Engineer: The target is an RNA polymerase sigma factor 70 region 4 type 2 domain-containing protein from the Patescibacteria group: MTNLDKAISILPEHYRKVLELRFDKKFTIHETAEYMNLEMVAVRNLQYRALKELNQVLAELHRANAISKKYS

The starting antibody Fv, numbered sequentially along its heavy (H:) and light (L:) chains, is: VH: EVHLQQSGPELVKPGASVKMSCKTSGYTSPGAYIHWMKQSHGKSLEWIGGIDLEDGDATYNQKFKVRATLTVGRSSSTAYMDLRSLTSEDSAVYYCVRRNQKGISGMDVWGAGTTVTVSS VL: DIVLTQSPGSLTVSLGQRATISCRASESLYDSRLQLLHWYQQKPGQSPKLLIYRASKLAFGIPARFNGSGSGTDFALTINPVEADDVATYFCQQSFSDLRTFGGGTKLEIK

Analyst: All structures and outcomes here are computed, not measured.

Engineer: Are H:Pro30 to Arg, L:Leu34 to Phe, L:Asp98 to Glu and L:Arg100 to His likely to make the binder stickier?

Analyst: No, likely far less sticky. Originally, L:Asp98 and L:Arg100 form salt bridges with target Arg44 and Glu39, while L:Leu34 rests against target His30, Glu31 and Glu34. The variant cannot be placed reliably. A mostly neutral histidine may replace arginine poorly, though any of the changes could contribute.

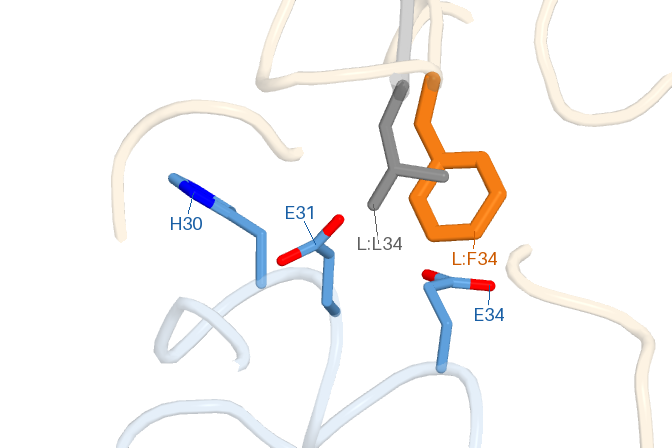
L:Leu34 to Phe beside target His30, Glu31 and Glu34, with the old side chain gray, the new orange and target residues blue. Here and below, any dashes link polar atoms that lie close in one sampled model; some don't hold up in repeat predictions, and the text doesn't count them.

Engineer: Are H:Tyr33 to Asp, H:Ser105 to Pro and L:Asp31 to Gly expected to enhance or reduce affinity?

Analyst: Expected to reduce it sharply. H:Tyr33 lies against target Glu39 and Val41, H:Ser105 hydrogen-bonds to target Glu34, and L:Asp31 to target Thr28 and His30. No dependable complex emerges, but proline and glycine lack those polar side chains, and the new aspartate may repel Glu39.

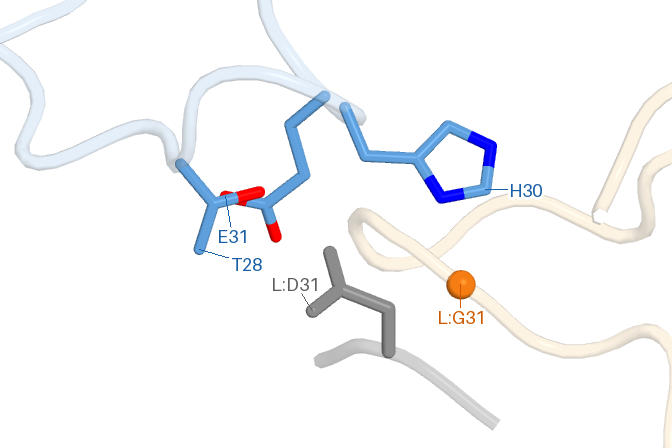
L:Asp31 to Gly near target Thr28, His30 and Glu31.

Engineer: Is predicted binding lower or higher after L:Ser32 to Gly, L:Leu34 to Phe, L:Leu36 to Phe and L:Phe96 to Ile?

Analyst: Much lower. Both leucines and L:Phe96 nestle around target His30, and L:Ser32 hydrogen-bonds to target Glu31. The new arrangement is uncertain; reshaping so much of the histidine's surroundings plausibly spoils the fit.

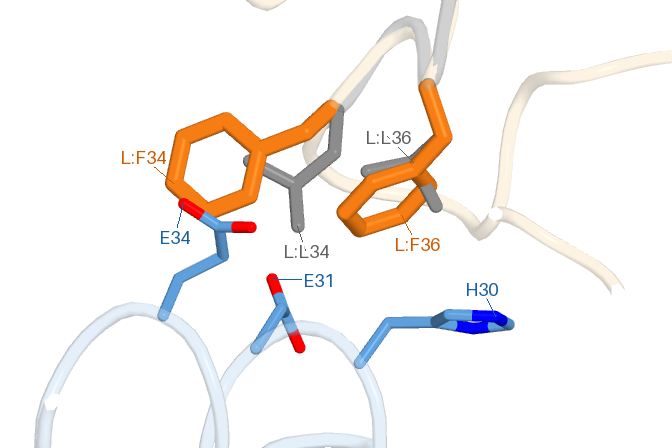
L:Leu34 to Phe and L:Leu36 to Phe, laid onto the earlier pose, with target His30, Glu31 and Glu34.

Engineer: H:Lys102 to Gly, H:Ile104 to Val and L:Ser32 to Arg would impair recognition of the target. True?

Analyst: Not true; recognition is predicted to improve, making this the running best. Where serine hydrogen-bonded to target Glu31, L:Arg32 forms a salt bridge and also bonds to the backbone of target Lys26. H:Gly102 trades lysine's packing on target Asn37 for a backbone hydrogen bond. H:Val104 settles against target His30, Glu34 and Met40, whereas isoleucine only grazed Asn37. Together these gains apparently outweigh lost hydrogen bonds from H:Arg99 to the target Leu38 backbone and from H:Ser105 to Glu34.

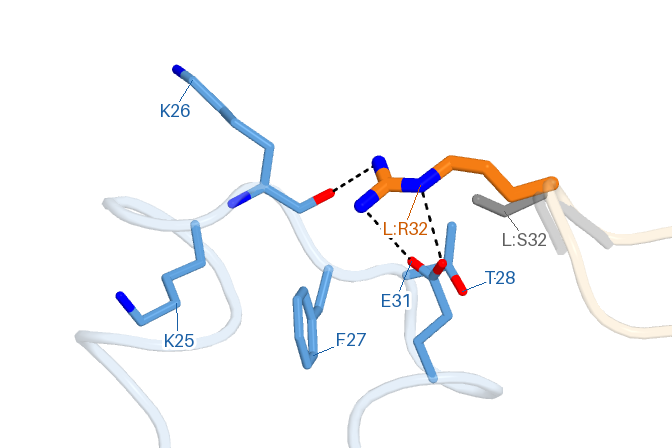
L:Ser32 to Arg with target Lys26, Thr28 and Glu31.

Engineer: How should a variant with H:Gln101 to Thr, L:Asp31 to His and L:Arg32 to His rank against the running best?

Analyst: Far below it in predicted binding. H:Gln101 only brushes target Asn37, so suspicion falls on the light chain. Histidines could weaken the charge pairing with target Glu31 and crowd target Thr28 and His30, although there is no trustworthy structure to check.

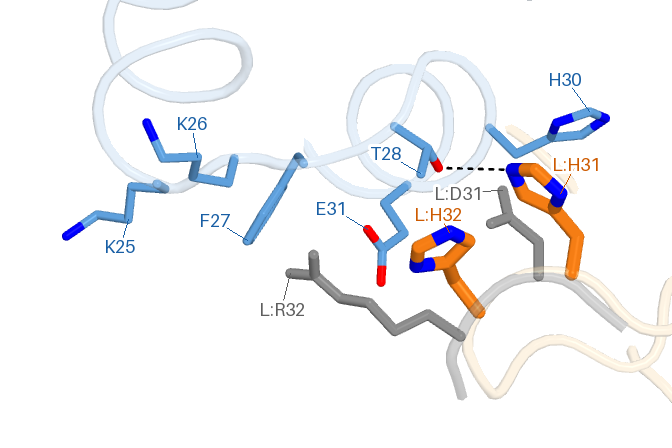
L:Asp31 to His and L:Arg32 to His near target Lys26, Thr28, His30 and Glu31.

Engineer: A variant with L:Tyr30 to Lys, L:Asp31 to Ser, L:Phe96 to Tyr and L:Ser97 to Arg binds about as well as the running best. True or false?

Analyst: False; it is predicted to bind better and becomes the running best. The contacts hardly explain why. L:Ser31 keeps the hydrogen bonds to target Thr28 and His30, and L:Tyr96 keeps the backbone bond and packing with His30. L:Lys30 has no stable partner, and L:Arg97 merely skims target Met40. Removing an acid and adding bases may suit the target's nearby glutamates.

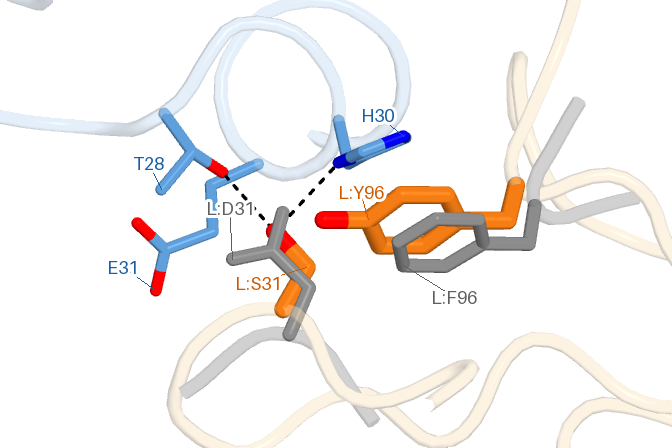
L:Asp31 to Ser and L:Phe96 to Tyr with target Thr28, His30 and Glu31.

Engineer: Are H:Asn100 to Ser, H:Gln101 to Tyr, L:Arg32 to Ser and L:Leu34 to Phe likely to make it stickier?

Analyst: No, likely much less sticky. The two heavy-chain residues scarcely reach target Asn37, whereas L:Arg32 pairs with target Glu31 and L:Leu34 sits against target His30 and Glu31. The variant's placement is unresolved, but losing the charge and adding a bulky ring could both hurt.

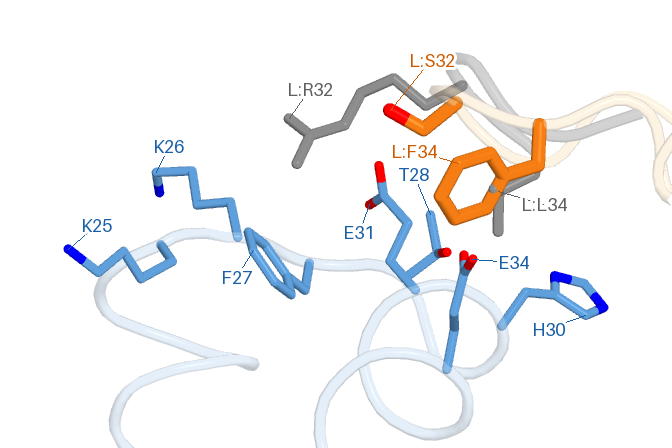
L:Leu34 to Phe and L:Arg32 to Ser, overlaid on the earlier pose, with target Thr28, His30, Glu31 and Glu34.

Engineer: Should we expect H:His35 to Tyr, H:Gly103 to Met, L:Arg33 to Leu and L:Arg100 to Asn to enhance or reduce affinity?

Analyst: Expect a large reduction. Target Glu39 loses its hydrogen bond from H:His35 and its salt bridge with L:Arg100, and the backbone bond between H:Gly103 and target Ala33 disappears. The binder sits differently, with H:Met103 on target Leu61 and L:Leu33 on target Met1. These greasy contacts seem a poor substitute for the polar anchors.

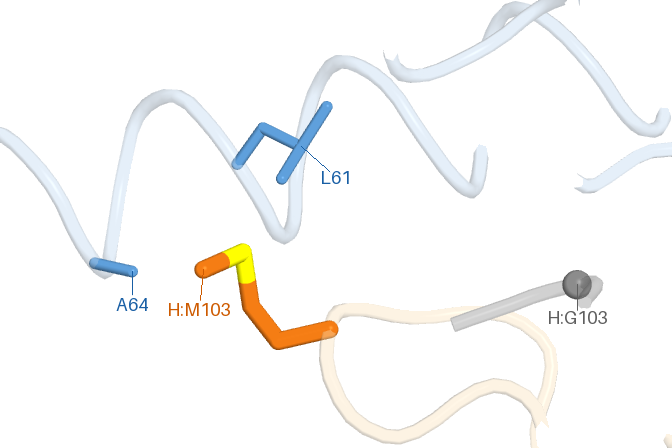
H:Gly103 to Met, with the old binder laid onto the new pose, near target Leu61 and Ala64.

Engineer: Is modelled binding lower or higher after H:Ser29 to Ala, H:Arg99 to Pro and H:Asn100 to Gly?

Analyst: Higher, so this is now the running best. H:Pro99 gives up a salt bridge to target Glu39, and neither H:Ala29 nor H:Gly100 holds the target. However, neighbouring H:Gln101 now hydrogen-bonds to the backbone of target Glu34 and lies against Glu34 and Asn37. Rigid proline beside flexible glycine may reshape the loop to bring that glutamine in.

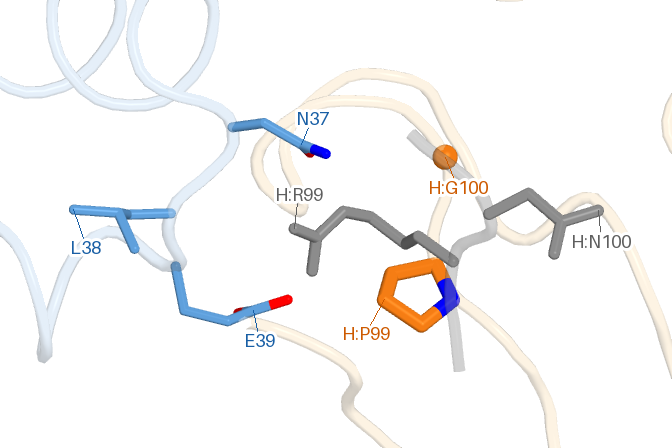
H:Arg99 to Pro and H:Asn100 to Gly near target Asn37, Leu38 and Glu39.

Engineer: H:Thr59 to Ile, H:Gly102 to Leu and H:Ser105 to Thr would impair recognition. True?

Analyst: True, the predicted impairment is severe. H:Ile59 and H:Tyr33 gain packing on target Val41, but H:Leu102 loses glycine's backbone bond to target Asn37, and H:Thr105 loses a faint contact with target Glu34. H:Gln101 swaps its hold on Glu34 and Asn37 for a backbone bond to Asn37. The loop may need glycine's conformational freedom.

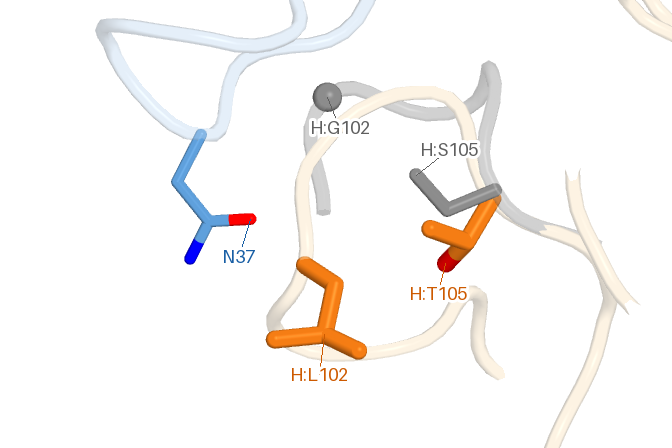
H:Gly102 to Leu and H:Ser105 to Thr near target Asn37, with the old binder overlaid on the new pose.

Engineer: Where should a variant with L:Arg32 to Asn, L:Tyr96 to Pro and L:Asp98 to Tyr rank?

Analyst: Far below the running best in predicted binding. It removes the charges that pair with target Glu31 and Arg44, plus the ring against target His30. Without a credible complex, these likely costs cannot be separated.

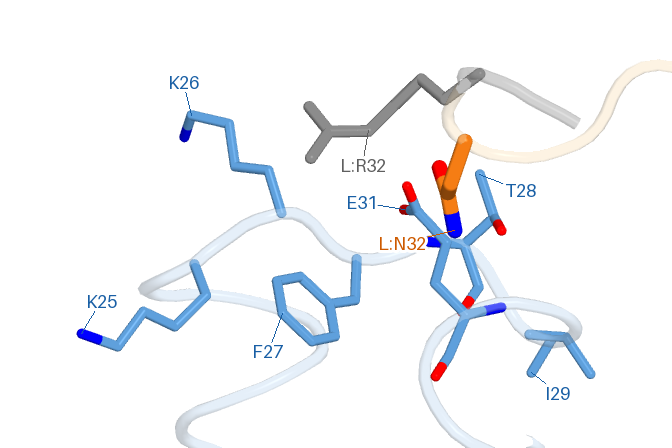
L:Arg32 to Asn, laid onto the earlier pose, with target Lys26, Thr28 and Glu31.

Engineer: With H:Val104 to Leu, L:Leu34 to Asn, L:Arg54 to Ser and L:Tyr96 to Ser, binding stays about equal. True or false?

Analyst: False; computed binding is far worse. H:Val104 fits against target Glu34 and Met40, L:Arg54 pairs with Glu34, and L:Leu34 and L:Tyr96 flank target His30. The new geometry is unclear, but small polar replacements in the light chain probably sacrifice both packing and charge attraction.

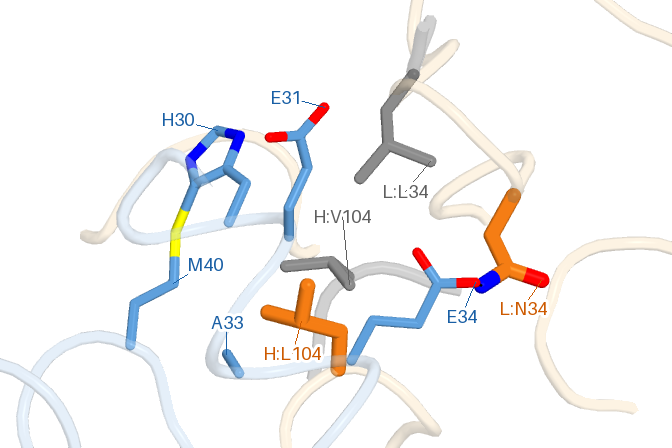
H:Val104 to Leu and L:Leu34 to Asn with target His30, Glu31, Glu34 and Met40.

Engineer: Are H:His35 to Tyr, H:Gly103 to Gln and L:Asp98 to Asn likely to make the binder stickier?

Analyst: No, likely far less sticky. H:His35 hydrogen-bonds to target Glu39, which H:Gly103 only grazes, and L:Asp98 pairs with target Arg44. Asparagine keeps aspartate's shape without its charge, and tyrosine may overfill the histidine's space. That is inference, since the variant finds no convincing position.

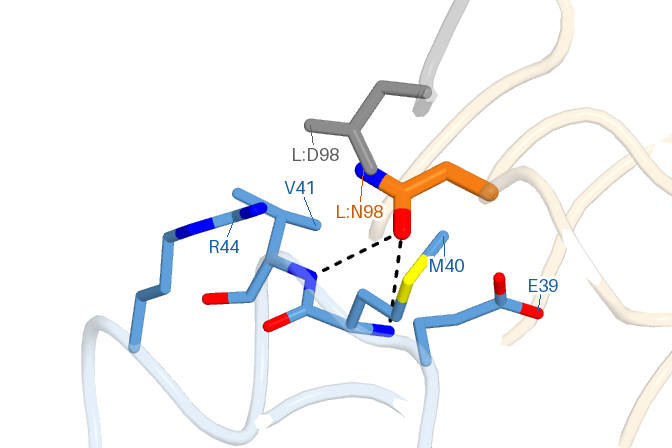
L:Asp98 to Asn near target Glu39, Met40, Val41 and Arg44.

Engineer: Are L:Arg33 to Tyr, L:Ser95 to His, L:Tyr96 to Met and L:Asp98 to Met expected to be affinity-enhancing or affinity-reducing?

Analyst: Expected to be strongly reducing. The methionines supply neither a ring for target His30 nor a charge for target Arg44. L:Arg33 makes little contact, and L:Ser95 just reaches target His30 and Met40, where histidine might be cramped. The model is too uncertain to tell.

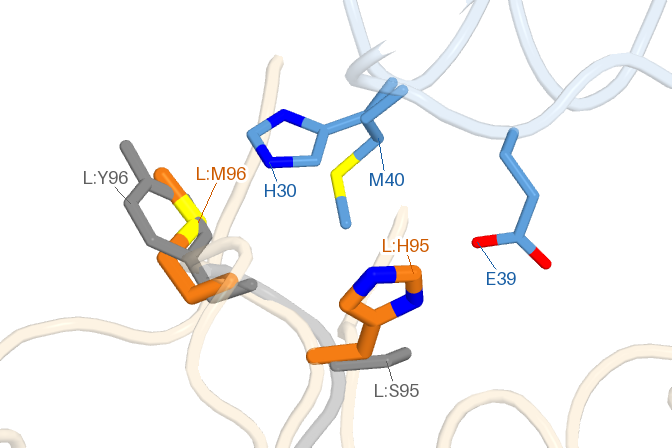
L:Ser95 to His and L:Tyr96 to Met, overlaid on the earlier pose, with target His30, Glu39 and Met40.

Engineer: Is predicted binding lower or higher after H:Gly100 to Ser, H:Gly102 to Arg and L:Tyr96 to Phe?

Analyst: Lower. L:Phe96 preserves the contacts with target His30, but H:Ser100 and H:Arg102 only brush target Asn37. The backbone bond from H:Gly102 is gone, as is the grip of H:Gln101 on target Glu34 and Asn37. This again suggests that one or both glycines support the loop's shape.

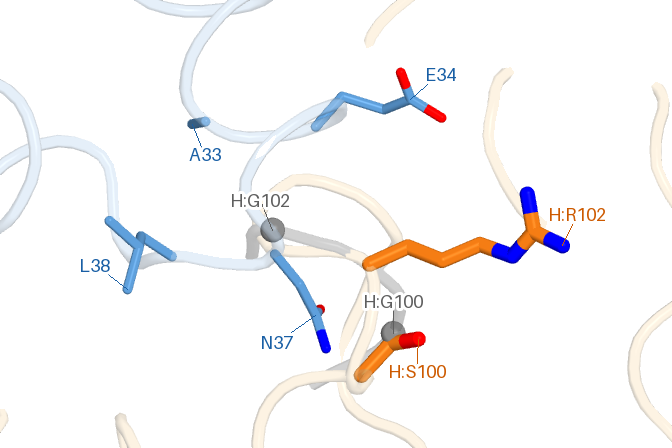
H:Gly102 to Arg and H:Gly100 to Ser near target Ala33, Glu34, Asn37 and Leu38.

Engineer: L:Leu34 to Glu, L:Arg54 to Lys and L:Tyr96 to Leu would impair recognition. True?

Analyst: True, and greatly, by prediction. L:Lys54 retains the salt bridge to target Glu34, and L:Leu96 the contacts with target His30, but L:Glu34 loses leucine's packing on target His30 and Glu31. An acid is probably unwelcome beside the target's glutamates. New packing of H:Val104 on target His30 does not compensate, nor do hydrogen bonds from H:Ser105 to target Glu34 and L:Arg32 to the target Lys26 backbone.

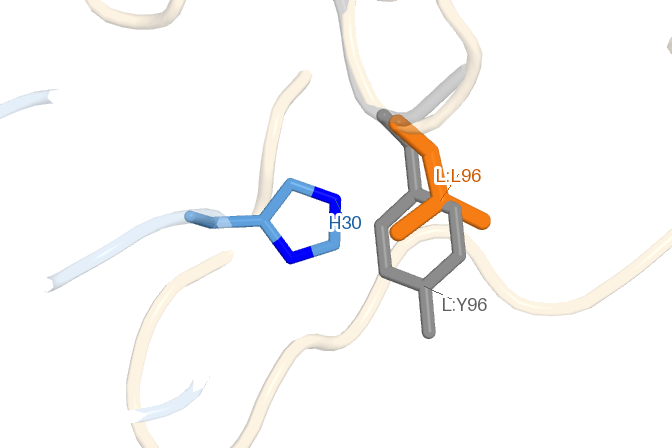
L:Tyr96 to Leu beside target His30.

Engineer: How should a variant with H:Tyr33 to Gln, L:Ser95 to Arg and L:Tyr96 to Leu rank?

Analyst: Far below the running best in modelled binding. The rings against target Glu39 and His30 are removed, and a long arginine replaces a small residue near target His30 and Met40. Lost packing or crowding could be responsible; no reliable structure settles it.

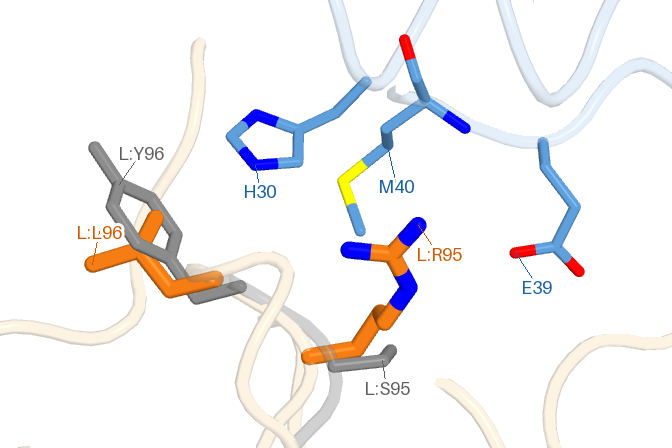
L:Ser95 to Arg and L:Tyr96 to Leu, laid onto the earlier pose, with target His30, Glu39 and Met40.

Engineer: A variant with H:Gly102 to Ser, L:Tyr96 to Asp and L:Arg97 to Ile binds about as well as the running best. True or false?

Analyst: False; it is predicted to bind much worse. Serine might disturb the backbone bond to target Asn37, and aspartate removes the ring beside target His30. L:Arg97 hardly touches the target, but losing it while adding an acid may disfavor this glutamate-rich site. The bound arrangement remains undetermined.

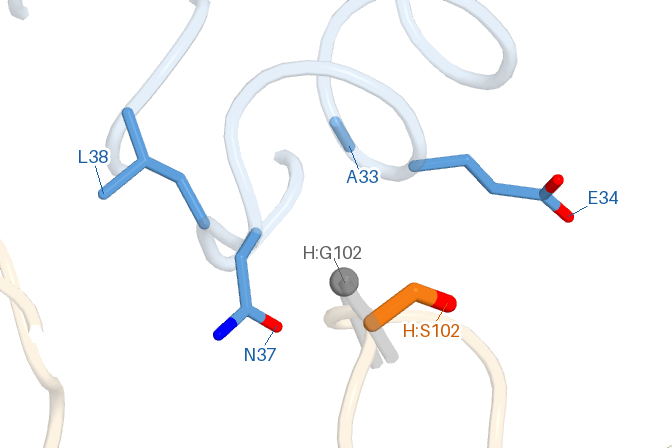
H:Gly102 to Ser near target Ala33, Glu34, Asn37 and Leu38.

Engineer: Which design is best overall?

Analyst: The one carrying H:Ala29, H:Pro99, H:Gly100, H:Gly102 and H:Val104 with L:Lys30, L:Ser31, L:Arg32, L:Tyr96 and L:Arg97. Its interface is confidently modelled, and it is predicted to bind far better than the start: VH: EVHLQQSGPELVKPGASVKMSCKTSGYTAPGAYIHWMKQSHGKSLEWIGGIDLEDGDATYNQKFKVRATLTVGRSSSTAYMDLRSLTSEDSAVYYCVRPGQGGVSGMDVWGAGTTVTVSS VL: DIVLTQSPGSLTVSLGQRATISCRASESLKSRRLQLLHWYQQKPGQSPKLLIYRASKLAFGIPARFNGSGSGTDFALTINPVEADDVATYFCQQSYRDLRTFGGGTKLEIK

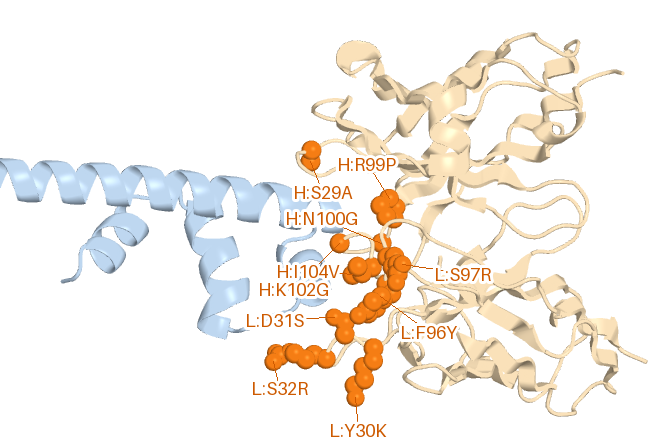
The whole final complex, with the target pale blue, the binder pale orange and side chains that differ from the start as orange spheres.

Engineer: What does this target want from a binder?

Analyst: The predictions favor complementary charges: L:Arg32 for target Glu31, L:Arg54 for target Glu34, L:Asp98 for target Arg44, and L:Arg100 for target Glu39, supported by the hydrogen bond from H:His35 and the ring of H:Tyr33. Around target His30, they favor a small hydrogen-bonding L:Ser31, aliphatic L:Leu34 and L:Leu36, and aromatic L:Tyr96. In the heavy-chain loop, H:Pro99, H:Gly100 and H:Gly102 appear to position polar H:Gln101 against target Glu34 and Asn37, with compact H:Val104 against target Met40.

Because the changes come in groups, each preference is an inference. Still, the predictions argue against neutralizing those light-chain salt bridges, putting a ring or a polar group in place of L:Leu34, enlarging H:His35 or L:Ser95, and adding side chains to the heavy-chain loop's glycines.